Engineer: The target is a bacterial MaoC-like domain-containing protein, and the binder is a 77-residue minibinder.

Target sequence: MGGLVSQLYFEDFTLGDRFRSPSKTLTDAHFLFFAGMTGDAHPIHYDDEYGRKTRFGQRLAHGLLLTSLTAVGASTLGPLIEDSIVAFVEQSSRFVAPAFIGDTILPEHEVTALERKRSAGLVTLRVTLTNQRRELVLEGQHRYLIAYRPAA

Starting binder: SSFLSLTPQDWKKMHQELGPEDMQGLQDVYQEGVKLIKEGDKKKFFKLAKSFREKILKKFGQEMVFILFAYILNNLN

Backbone model:
Amino acid sequence: MGGLVSQLYFEDFTLGDRFRSPSKTLTDAHFLFFAGMTGDAHPIHYDDEYGRKTRFGQRLAHGLLLTSLTAVGASTLGPLIEDSIVAFVEQSSRFVAPAFIGDTILPEHEVTALERKRSAGLVTLRVTLTNQRRELVLEGQHRYLIAYRPAA
Amino acid sequence: SSFLSLTPQDWKKMHQELGPEDMQGLQDVYQEGVKLIKEGDKKKFFKLAKSFREKILKKFGQEMVFILFAYILNNLN
């Protein structure tokens, strides 16, 4: 079933191209699965009473949980580079504002640089997570090596 | 590749390495985990999660644990 979608190769990208992921409402399940699977079980992330007593007044999302929501495979770009992705070479996350249980997060990737290399092209994307109030929560960067279009 | 990335290649790796039994196990843990969370049974939930994590770590290694976790997170809503 892979390959039913027309694939993008490096030459197909244009600066400013945007790709979105489905929005995610942060639930108890997100918080508990992240804590349980990673072992990062600080009570501010899973304990309502603890969260209530902090200056935030509620449970705070793990930074790396937010980073995981930037996964390109969940975005509209993912299926389009299934055949052309060579490597995910770099990511960064800057945690601009806190995210809390119940927030709805909208991920977006935007092409900001295109660099030809010897055997593949390097595509740089600005990554953002915004919340239901249009506030920036996370800003980061993803860099992928994307294959050149094969000769016909 | 990134520790928490779910790229198309990570997706292919998951499907190539996991058989139907392993995929069913993932689905079972997801559904039981959601049920325990709804019931407020955090103790049983963390026990379930730890057991699953240890099983996957032993059979497939640490990278697969993170791939499967990223899969679960990106399929929640």
């Amino acid at each position: 079933m892979g390959g039913l979608v027309s694939q993008l190769y490096f030459e197909d990208f244009t600066l400013g191209d945007r790709f979105r992921s489905p929005s995610k409402t942060l639930t108890d399940a997100h918080f508990l699965f992240f804590a349980g699977m990673t072992g990062d079980a600080h009570p501010i992330h899973y304990d309502d009473e603890y969260g209530r007593k902090t200056r935030f007044g509620q449970r705070l999302a793990h930074g790396l949980l937010l980073t995981s929501l930037t996964a390109v495979g969940a975005s509209t770009l993912g299926p389009l580079i299934e055949d052309s992705i060579v490597a995910f070479v770099e990511q960064s996350s800057r945690f601009v504002a806190p995210a809390f249980i119940g927030d709805t997060i909208l991920p977006e990737h935007e092409v900001t640089a295109l660099e030809r290399k010897r055997s593949a092209g390097l595509v740089t994307l600005r990554v953002t997570l915004t919340n239901q109030r249009r506030e920036l929560v996370l800003e980061g960067q993803h860099r992928y090596l994307i294959a050149y279009r094969p000769a016909a | 590749s990134s520790f928490l990335s779910l790229t198309p290649q990570d997706w292919k790796k998951m499907h190539q390495e996991l058989g139907p039994e392993d995929m069913q196990g993932l689905q079972d843990v997801y559904q039981e985990g959601v049920k325990l969370i709804k019931e407020g049974d955090k103790k049983k939930f963390f026990k379930l999660a730890k057991s699953f994590r240890e099983k996957i770590l032993k059979k497939f290694g640490q990278e697969m644990v993170f791939i499967l976790f990223a899969y679960i997170l990106n399929n929640l809503n």

Where does the binder sit?

Analyst: On a largely helical site. Its own helices cover a hydrophobic patch around target Leu32, Phe33 and Met37, while its N-terminal region runs past target Gly73, Ile85 and Phe88. All structures, and all verdicts on binding, are computed rather than measured.

Engineer: With the starting binder as the baseline, what does Ser5→Tyr do in its N-terminal loop?

Analyst: Predicted binding is about the same. Serine rests against target Phe88; tyrosine also reaches Thr67, Ala71 and His142 and hydrogen-bonds to Thr70 and Gln91. The added contacts bring no clear benefit, so Ser5 stays.

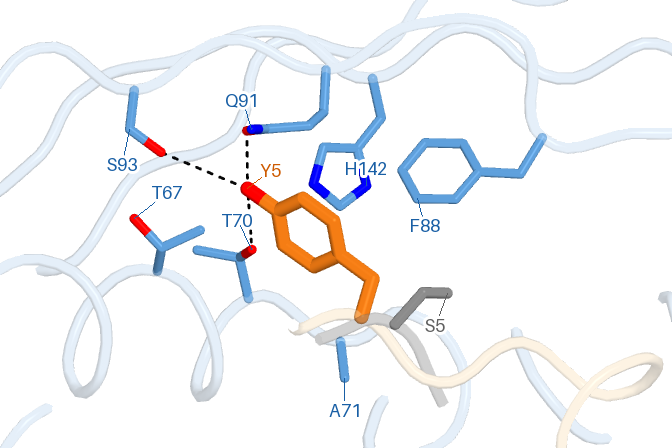
Ser5→Tyr near target Thr70, Phe88 and Gln91, with the old side chain gray, the new one orange and target residues blue. Only one of the repeated predictions is pictured each time, with dashes for its possible hydrogen bonds; the text follows the consensus of the predictions, so the two can differ.

Engineer: And Phe52→Trp, in helix 3?

Analyst: It leaves predicted binding essentially unchanged. Phenylalanine touches target Met37, whereas tryptophan finds no consistent partner, suggesting that this contact matters little. The baseline keeps Phe52.

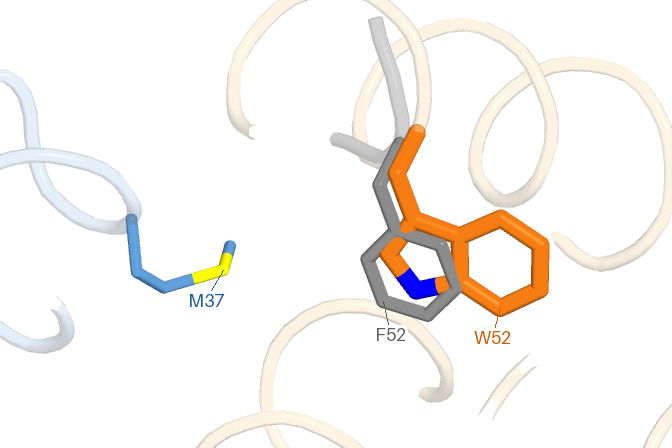
Phe52→Trp beside target Met37.

Engineer: What about Leu4→Gln/Ile37→Met, in the N-terminal loop and helix 2?

Analyst: The pair is predicted to diminish binding greatly. In the baseline, Leu4 meets target Leu64, and Ile37 nestles among target Asp28, Ala29, Leu32 and Phe33. The variant cannot be placed reliably, and neither change can be blamed alone.

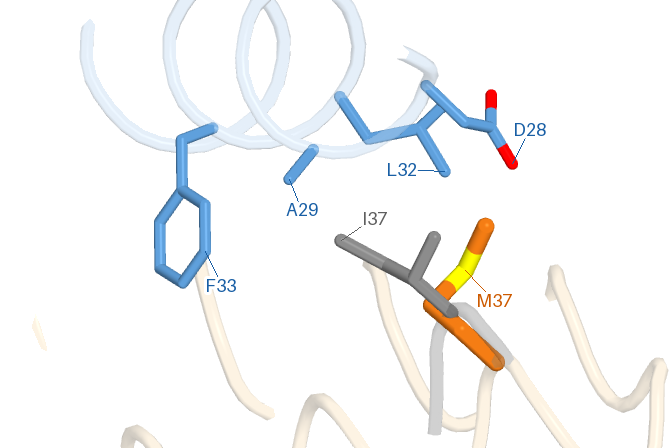
Ile37→Met overlaid on the earlier design's pose, near target Asp28, Ala29, Leu32 and Phe33.

Engineer: How does Phe69→Ala fare in helix 4?

Analyst: Predicted binding is stronger, and this becomes the baseline. The ring lies against target Phe33, Phe34 and Met37. Alanine keeps only Met37, but binder Asn74 gains a hydrogen bond to the backbone of target Ser68. Removing bulk may let the helix settle better.

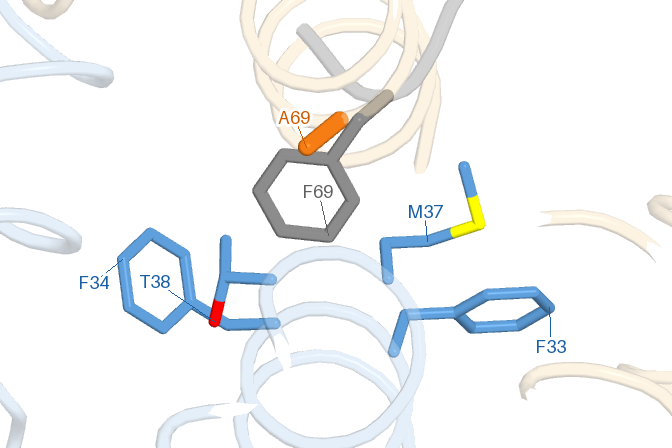
Phe69→Ala with target Phe33, Phe34 and Met37.

Engineer: What happens with Ile37→Val?

Analyst: It is predicted to diminish binding, so it is set aside. The shorter side chain touches target Asp28 and Ala29 but no longer Leu32 or Phe33, and binder Leu76 loses its backbone hydrogen bond to target Lys24. In this baseline, isoleucine's extra carbon seems to help cover the patch.

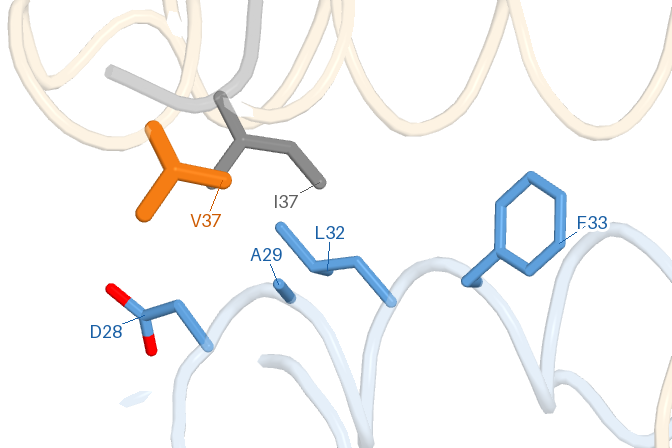
Ile37→Val among target Asp28, Ala29, Leu32 and Phe33.

Engineer: And Ile37→Phe/Leu76→Met, which also involves the C-terminal loop?

Analyst: Predicted binding is weaker. Phe37 touches only target Asp28, giving up Ala29, Leu32 and Phe33. Met76 keeps leucine's contacts and adds target Phe33. A poorly fitting ring is plausible, but contacts shift elsewhere too, and the two effects cannot be separated.

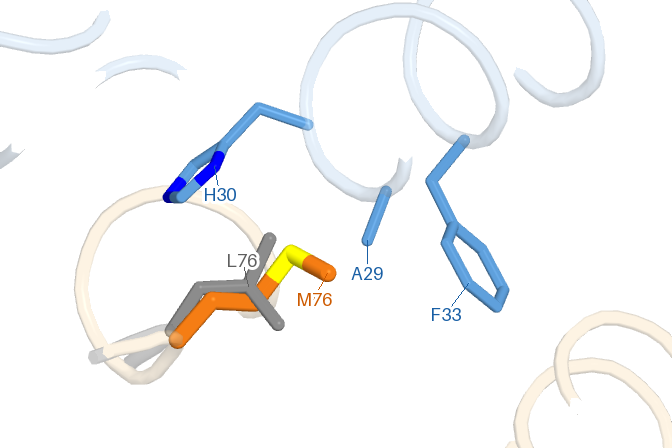
Leu76→Met beside target Ala29, His30 and Phe33.

Engineer: What of Gln9→Val/Arg53→Asp, in helices 1 and 3?

Analyst: Together they make predicted binding far weaker. Baseline Gln9 only grazes target Val86, while Arg53 leans on target Met37. Aspartate would put a short, negative side chain near that nonpolar surface, but with no trustworthy model of the complex, the cause is uncertain.

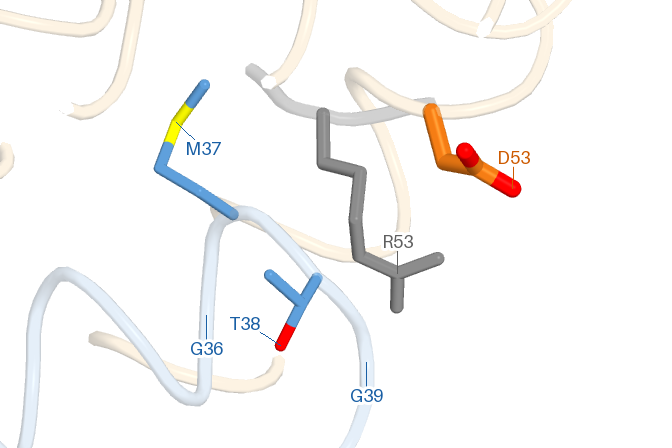
Arg53→Asp near target Gly36, Met37 and Gly39.

Engineer: How about Leu4→Asp?

Analyst: Predicted binding holds about level, and Leu4 stays. Leucine has no stable contact in this baseline, while aspartate reaches target Phe88 and Gln91. Nearby, binder Phe3 gains target Phe34, but binder Leu6 loses its backbone hydrogen bond with target Gly73. Gains and losses may cancel.

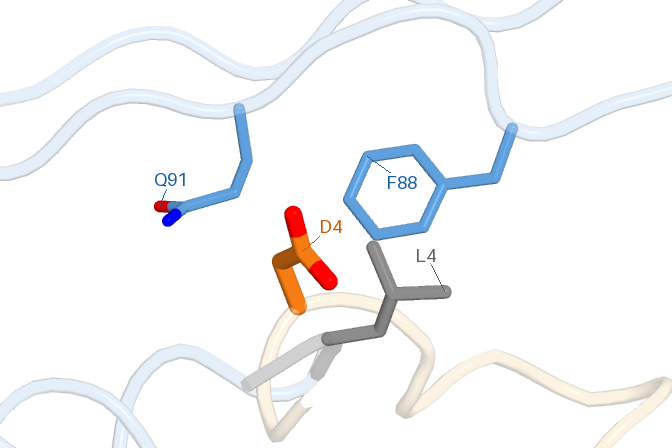
Leu4→Asp with target Phe88 and Gln91.

Engineer: What does Trp11→Lys do in helix 1?

Analyst: It is predicted to boost binding and joins the baseline. Tryptophan has no lasting hold on the target, whereas lysine touches target Gly73 and hydrogen-bonds to its backbone. The binder's backbone also gains hydrogen bonds, from Phe3 to target Gln91 and from Ser5 to target Val72 and Gly73. A flexible donor probably suits the carbonyl there better than a bulky ring.

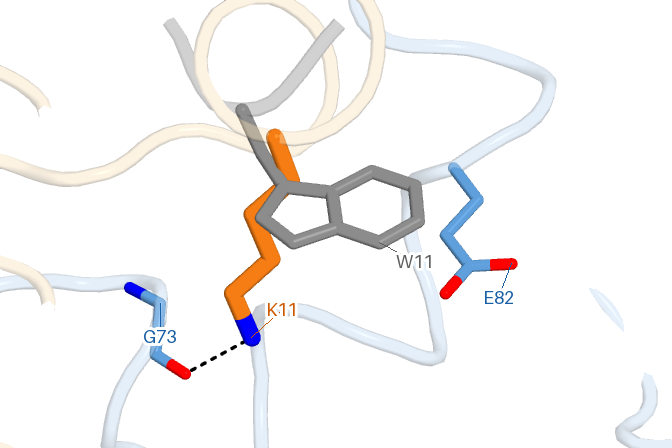
Trp11→Lys near target Gly73 and Glu82.

Engineer: And Pro8→Phe/Gly33→Trp, in helices 1 and 2?

Analyst: Predicted binding is much weaker. Proline fits against target Ile81, Glu82 and Ile85; phenylalanine keeps only Glu82, adding a backbone hydrogen bond to it. Trp33 presses on target Phe33 and Met37, where glycine only skims Phe33. Binder Phe3 and Leu6 lose their backbone hydrogen bonds, so either ring, or both, may displace the binder.

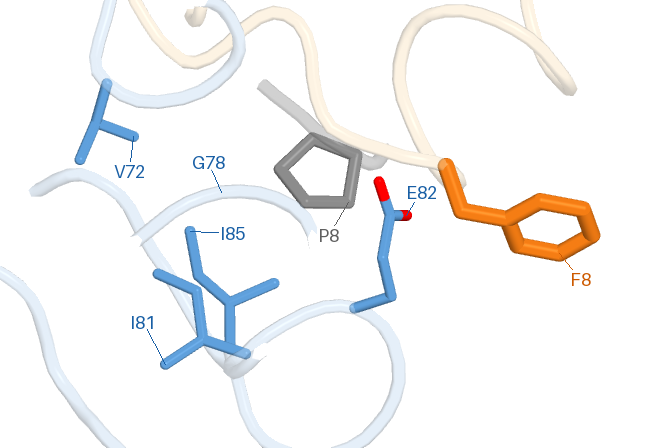
Pro8→Phe beside target Ile81, Glu82 and Ile85.

Engineer: What about Phe45→Arg/Phe46→Asp, in helix 3?

Analyst: This is predicted to diminish binding sharply. Phe45 covers target Leu32 and Phe33, and Phe46 covers target Leu32, Ala35, Gly36 and Tyr46. With both replaced, no dependable bound arrangement emerges. Burying charges against this greasy surface would likely cost them their water with little in return.

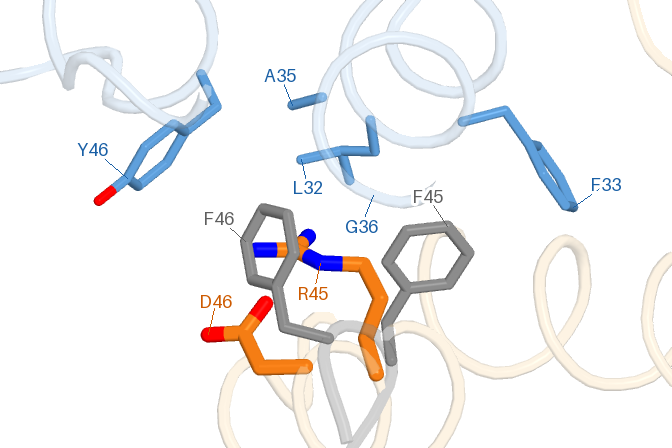
Phe45→Arg/Phe46→Asp overlaid on the earlier design's pose, with target Leu32, Phe33 and Tyr46.

Engineer: How does Leu4→Gly compare?

Analyst: Predicted binding is weaker. Leucine touches target Ser68 in this baseline, and glycine holds on to nothing. Binder Phe3 also loses its hydrogen bond to target Gln91. Since aspartate is tolerated here in an earlier baseline, the trouble may be a floppier loop more than lost hydrophobicity.

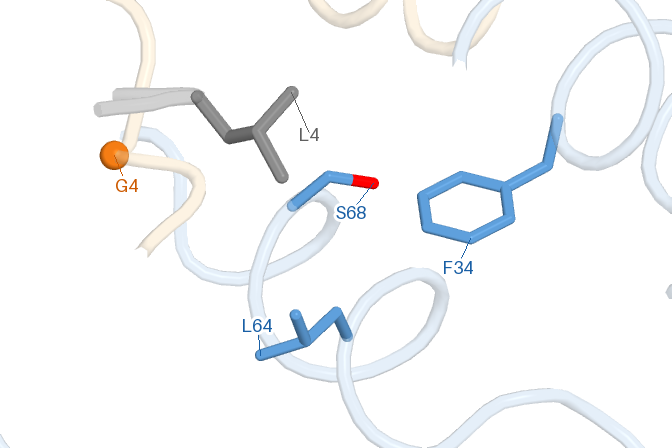
Leu4→Gly near target Phe34, Leu64 and Ser68.

Engineer: What happens with Tyr30→Val/Ile37→Val, both in helix 2?

Analyst: The pair is predicted to boost binding, and both enter the baseline. Binder position 30 only brushes target Phe33 before and after. Val37 keeps target Asp28, Ala29 and Leu32 but loses Phe33. Binder Pro8 gains target Gly78, and binder Lys42 hydrogen-bonds to the backbone of target Tyr46, while binder Ser5 loses its backbone bonds.

These contacts do not fully explain the result. Ile37→Val alone diminishes predicted binding in an earlier baseline, so either its effect depends on its surroundings or the other change outweighs it.

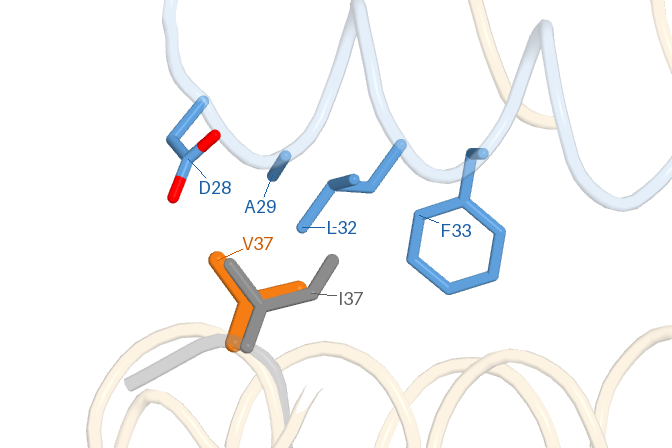
Ile37→Val with target Asp28, Ala29, Leu32 and Phe33.

Engineer: And Ala69→Glu?

Analyst: Predicted binding is far weaker. Alanine sits against target Met37, and the glutamate variant has no convincing placement. Both phenylalanine and glutamate trail alanine here, which suggests a tight spot suited to something small and uncharged.

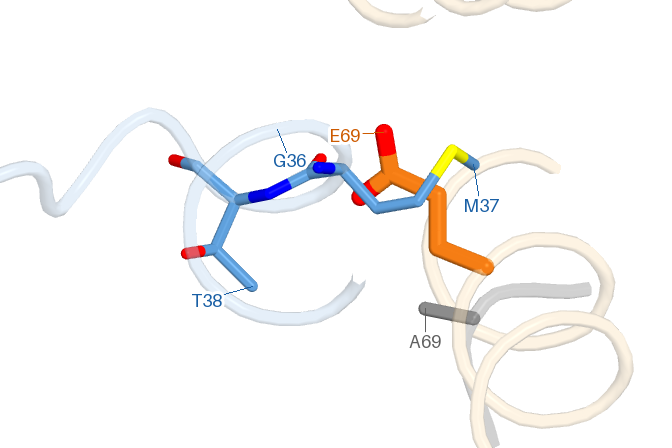
Ala69→Glu overlaid on the earlier design's pose, near target Gly36, Met37 and Thr38.

Engineer: What does Pro8→His do?

Analyst: It is predicted to diminish binding greatly. Proline contacts target Gly78, Glu82 and Ile85, but histidine retains only Glu82. Next door, binder Thr7 leaves target Phe88, and binder Gln9 loses its hydrogen bond to target Val86. Proline's compact, rigid ring may position this whole stretch.

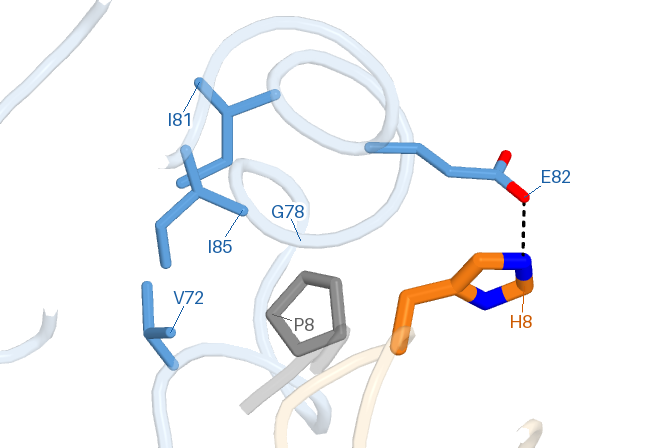
Pro8→His beside target Gly78, Glu82 and Ile85.

Engineer: How about Ile72→Met, in helix 4?

Analyst: Predicted binding comes out much weaker. Isoleucine bridges target Phe33 and Met37, while methionine meets only Phe33. Binder Lys42 loses its bond to target Tyr46, although binder Ser5 regains its backbone bonds. The branched shape may matter, but the contacts hardly explain so large a drop.

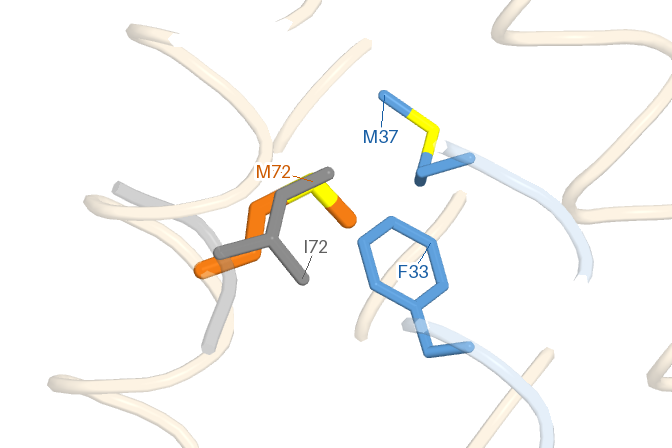
Ile72→Met with target Phe33 and Met37.

Engineer: And Leu6→Arg, in the N-terminal loop?

Analyst: That change is predicted to diminish binding severely. Leu6 forms a backbone-to-backbone hydrogen bond with target Gly73, whereas arginine merely grazes Ala71 and Gly73. Binder Lys11 loses its bond to Gly73 too. A long, charged side chain apparently can disturb a contact made through the backbone.

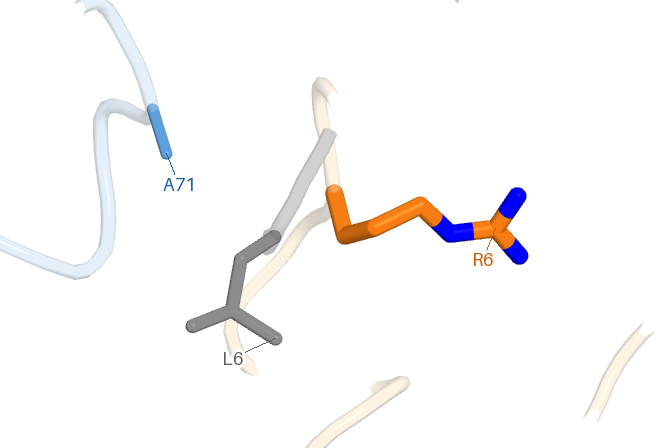
Leu6→Arg near target Ala71.

Engineer: What about Phe45→Ile?

Analyst: Predicted binding is weaker, so Phe45 stays. Isoleucine keeps target Leu32 and Phe33 and adds Asp28. However, binder Val37, Ile72 and Leu76 lose target Leu32, Met37 and Phe33, respectively. The aromatic ring may support how the surrounding residues sit.

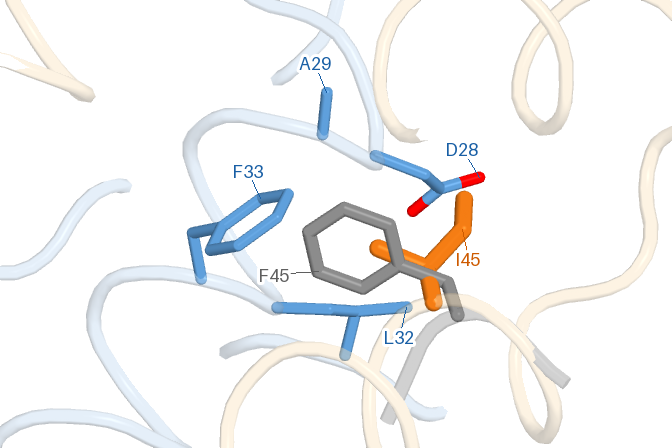
Phe45→Ile with the old binder overlaid on the new pose, near target Asp28, Leu32 and Phe33.

Engineer: Which design is best overall?

Analyst: The one carrying Trp11→Lys/Tyr30→Val/Ile37→Val/Phe69→Ala. Its predicted binding is far stronger than the starting binder's, and its interface is modelled with confidence.

Its sequence: SSFLSLTPQDKKKMHQELGPEDMQGLQDVVQEGVKLVKEGDKKKFFKLAKSFREKILKKFGQEMVFILAAYILNNLN

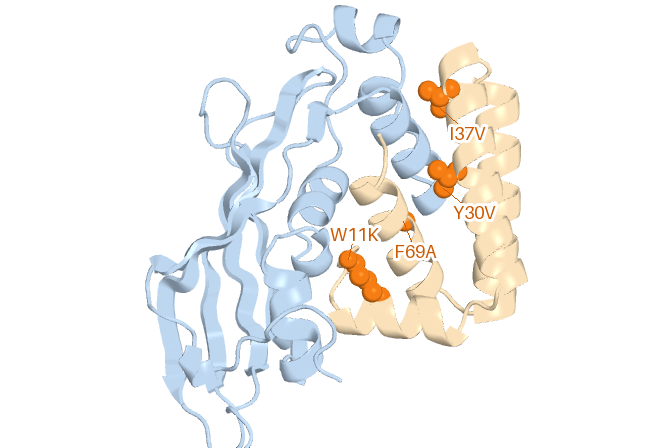
The whole final complex, with the target pale blue, the binder pale orange and side chains that differ from the start as orange spheres.

Engineer: So what does this target want from a binder?

Analyst: The predictions favor well-fitted nonpolar cover over target Leu32, Phe33 and Met37: aromatic Phe45, branched Ile72 and small Ala69 on the binder. Binder Phe46 and Arg53 also lie on this patch, though each is changed only as part of a pair. At binder position 37, they favor a branched aliphatic residue, with valine coming out ahead only alongside Val30.

Around target Gly73 and Ile85, they favor a binder that reaches the target's backbone, with Leu6 holding its hydrogen bond, compact Pro8 in helix 1 and Lys11 as a donor. Binder positions 5 and 52 tolerate a larger aromatic residue without benefit, and position 4 accepts aspartate better than glycine.

They argue against new charges on the hydrophobic patch, arginine at binder position 6 and aromatic rings at binder positions 8 and 69. Extra contacts alone do not ensure stronger predicted binding; a side chain also has to let its neighbors fit.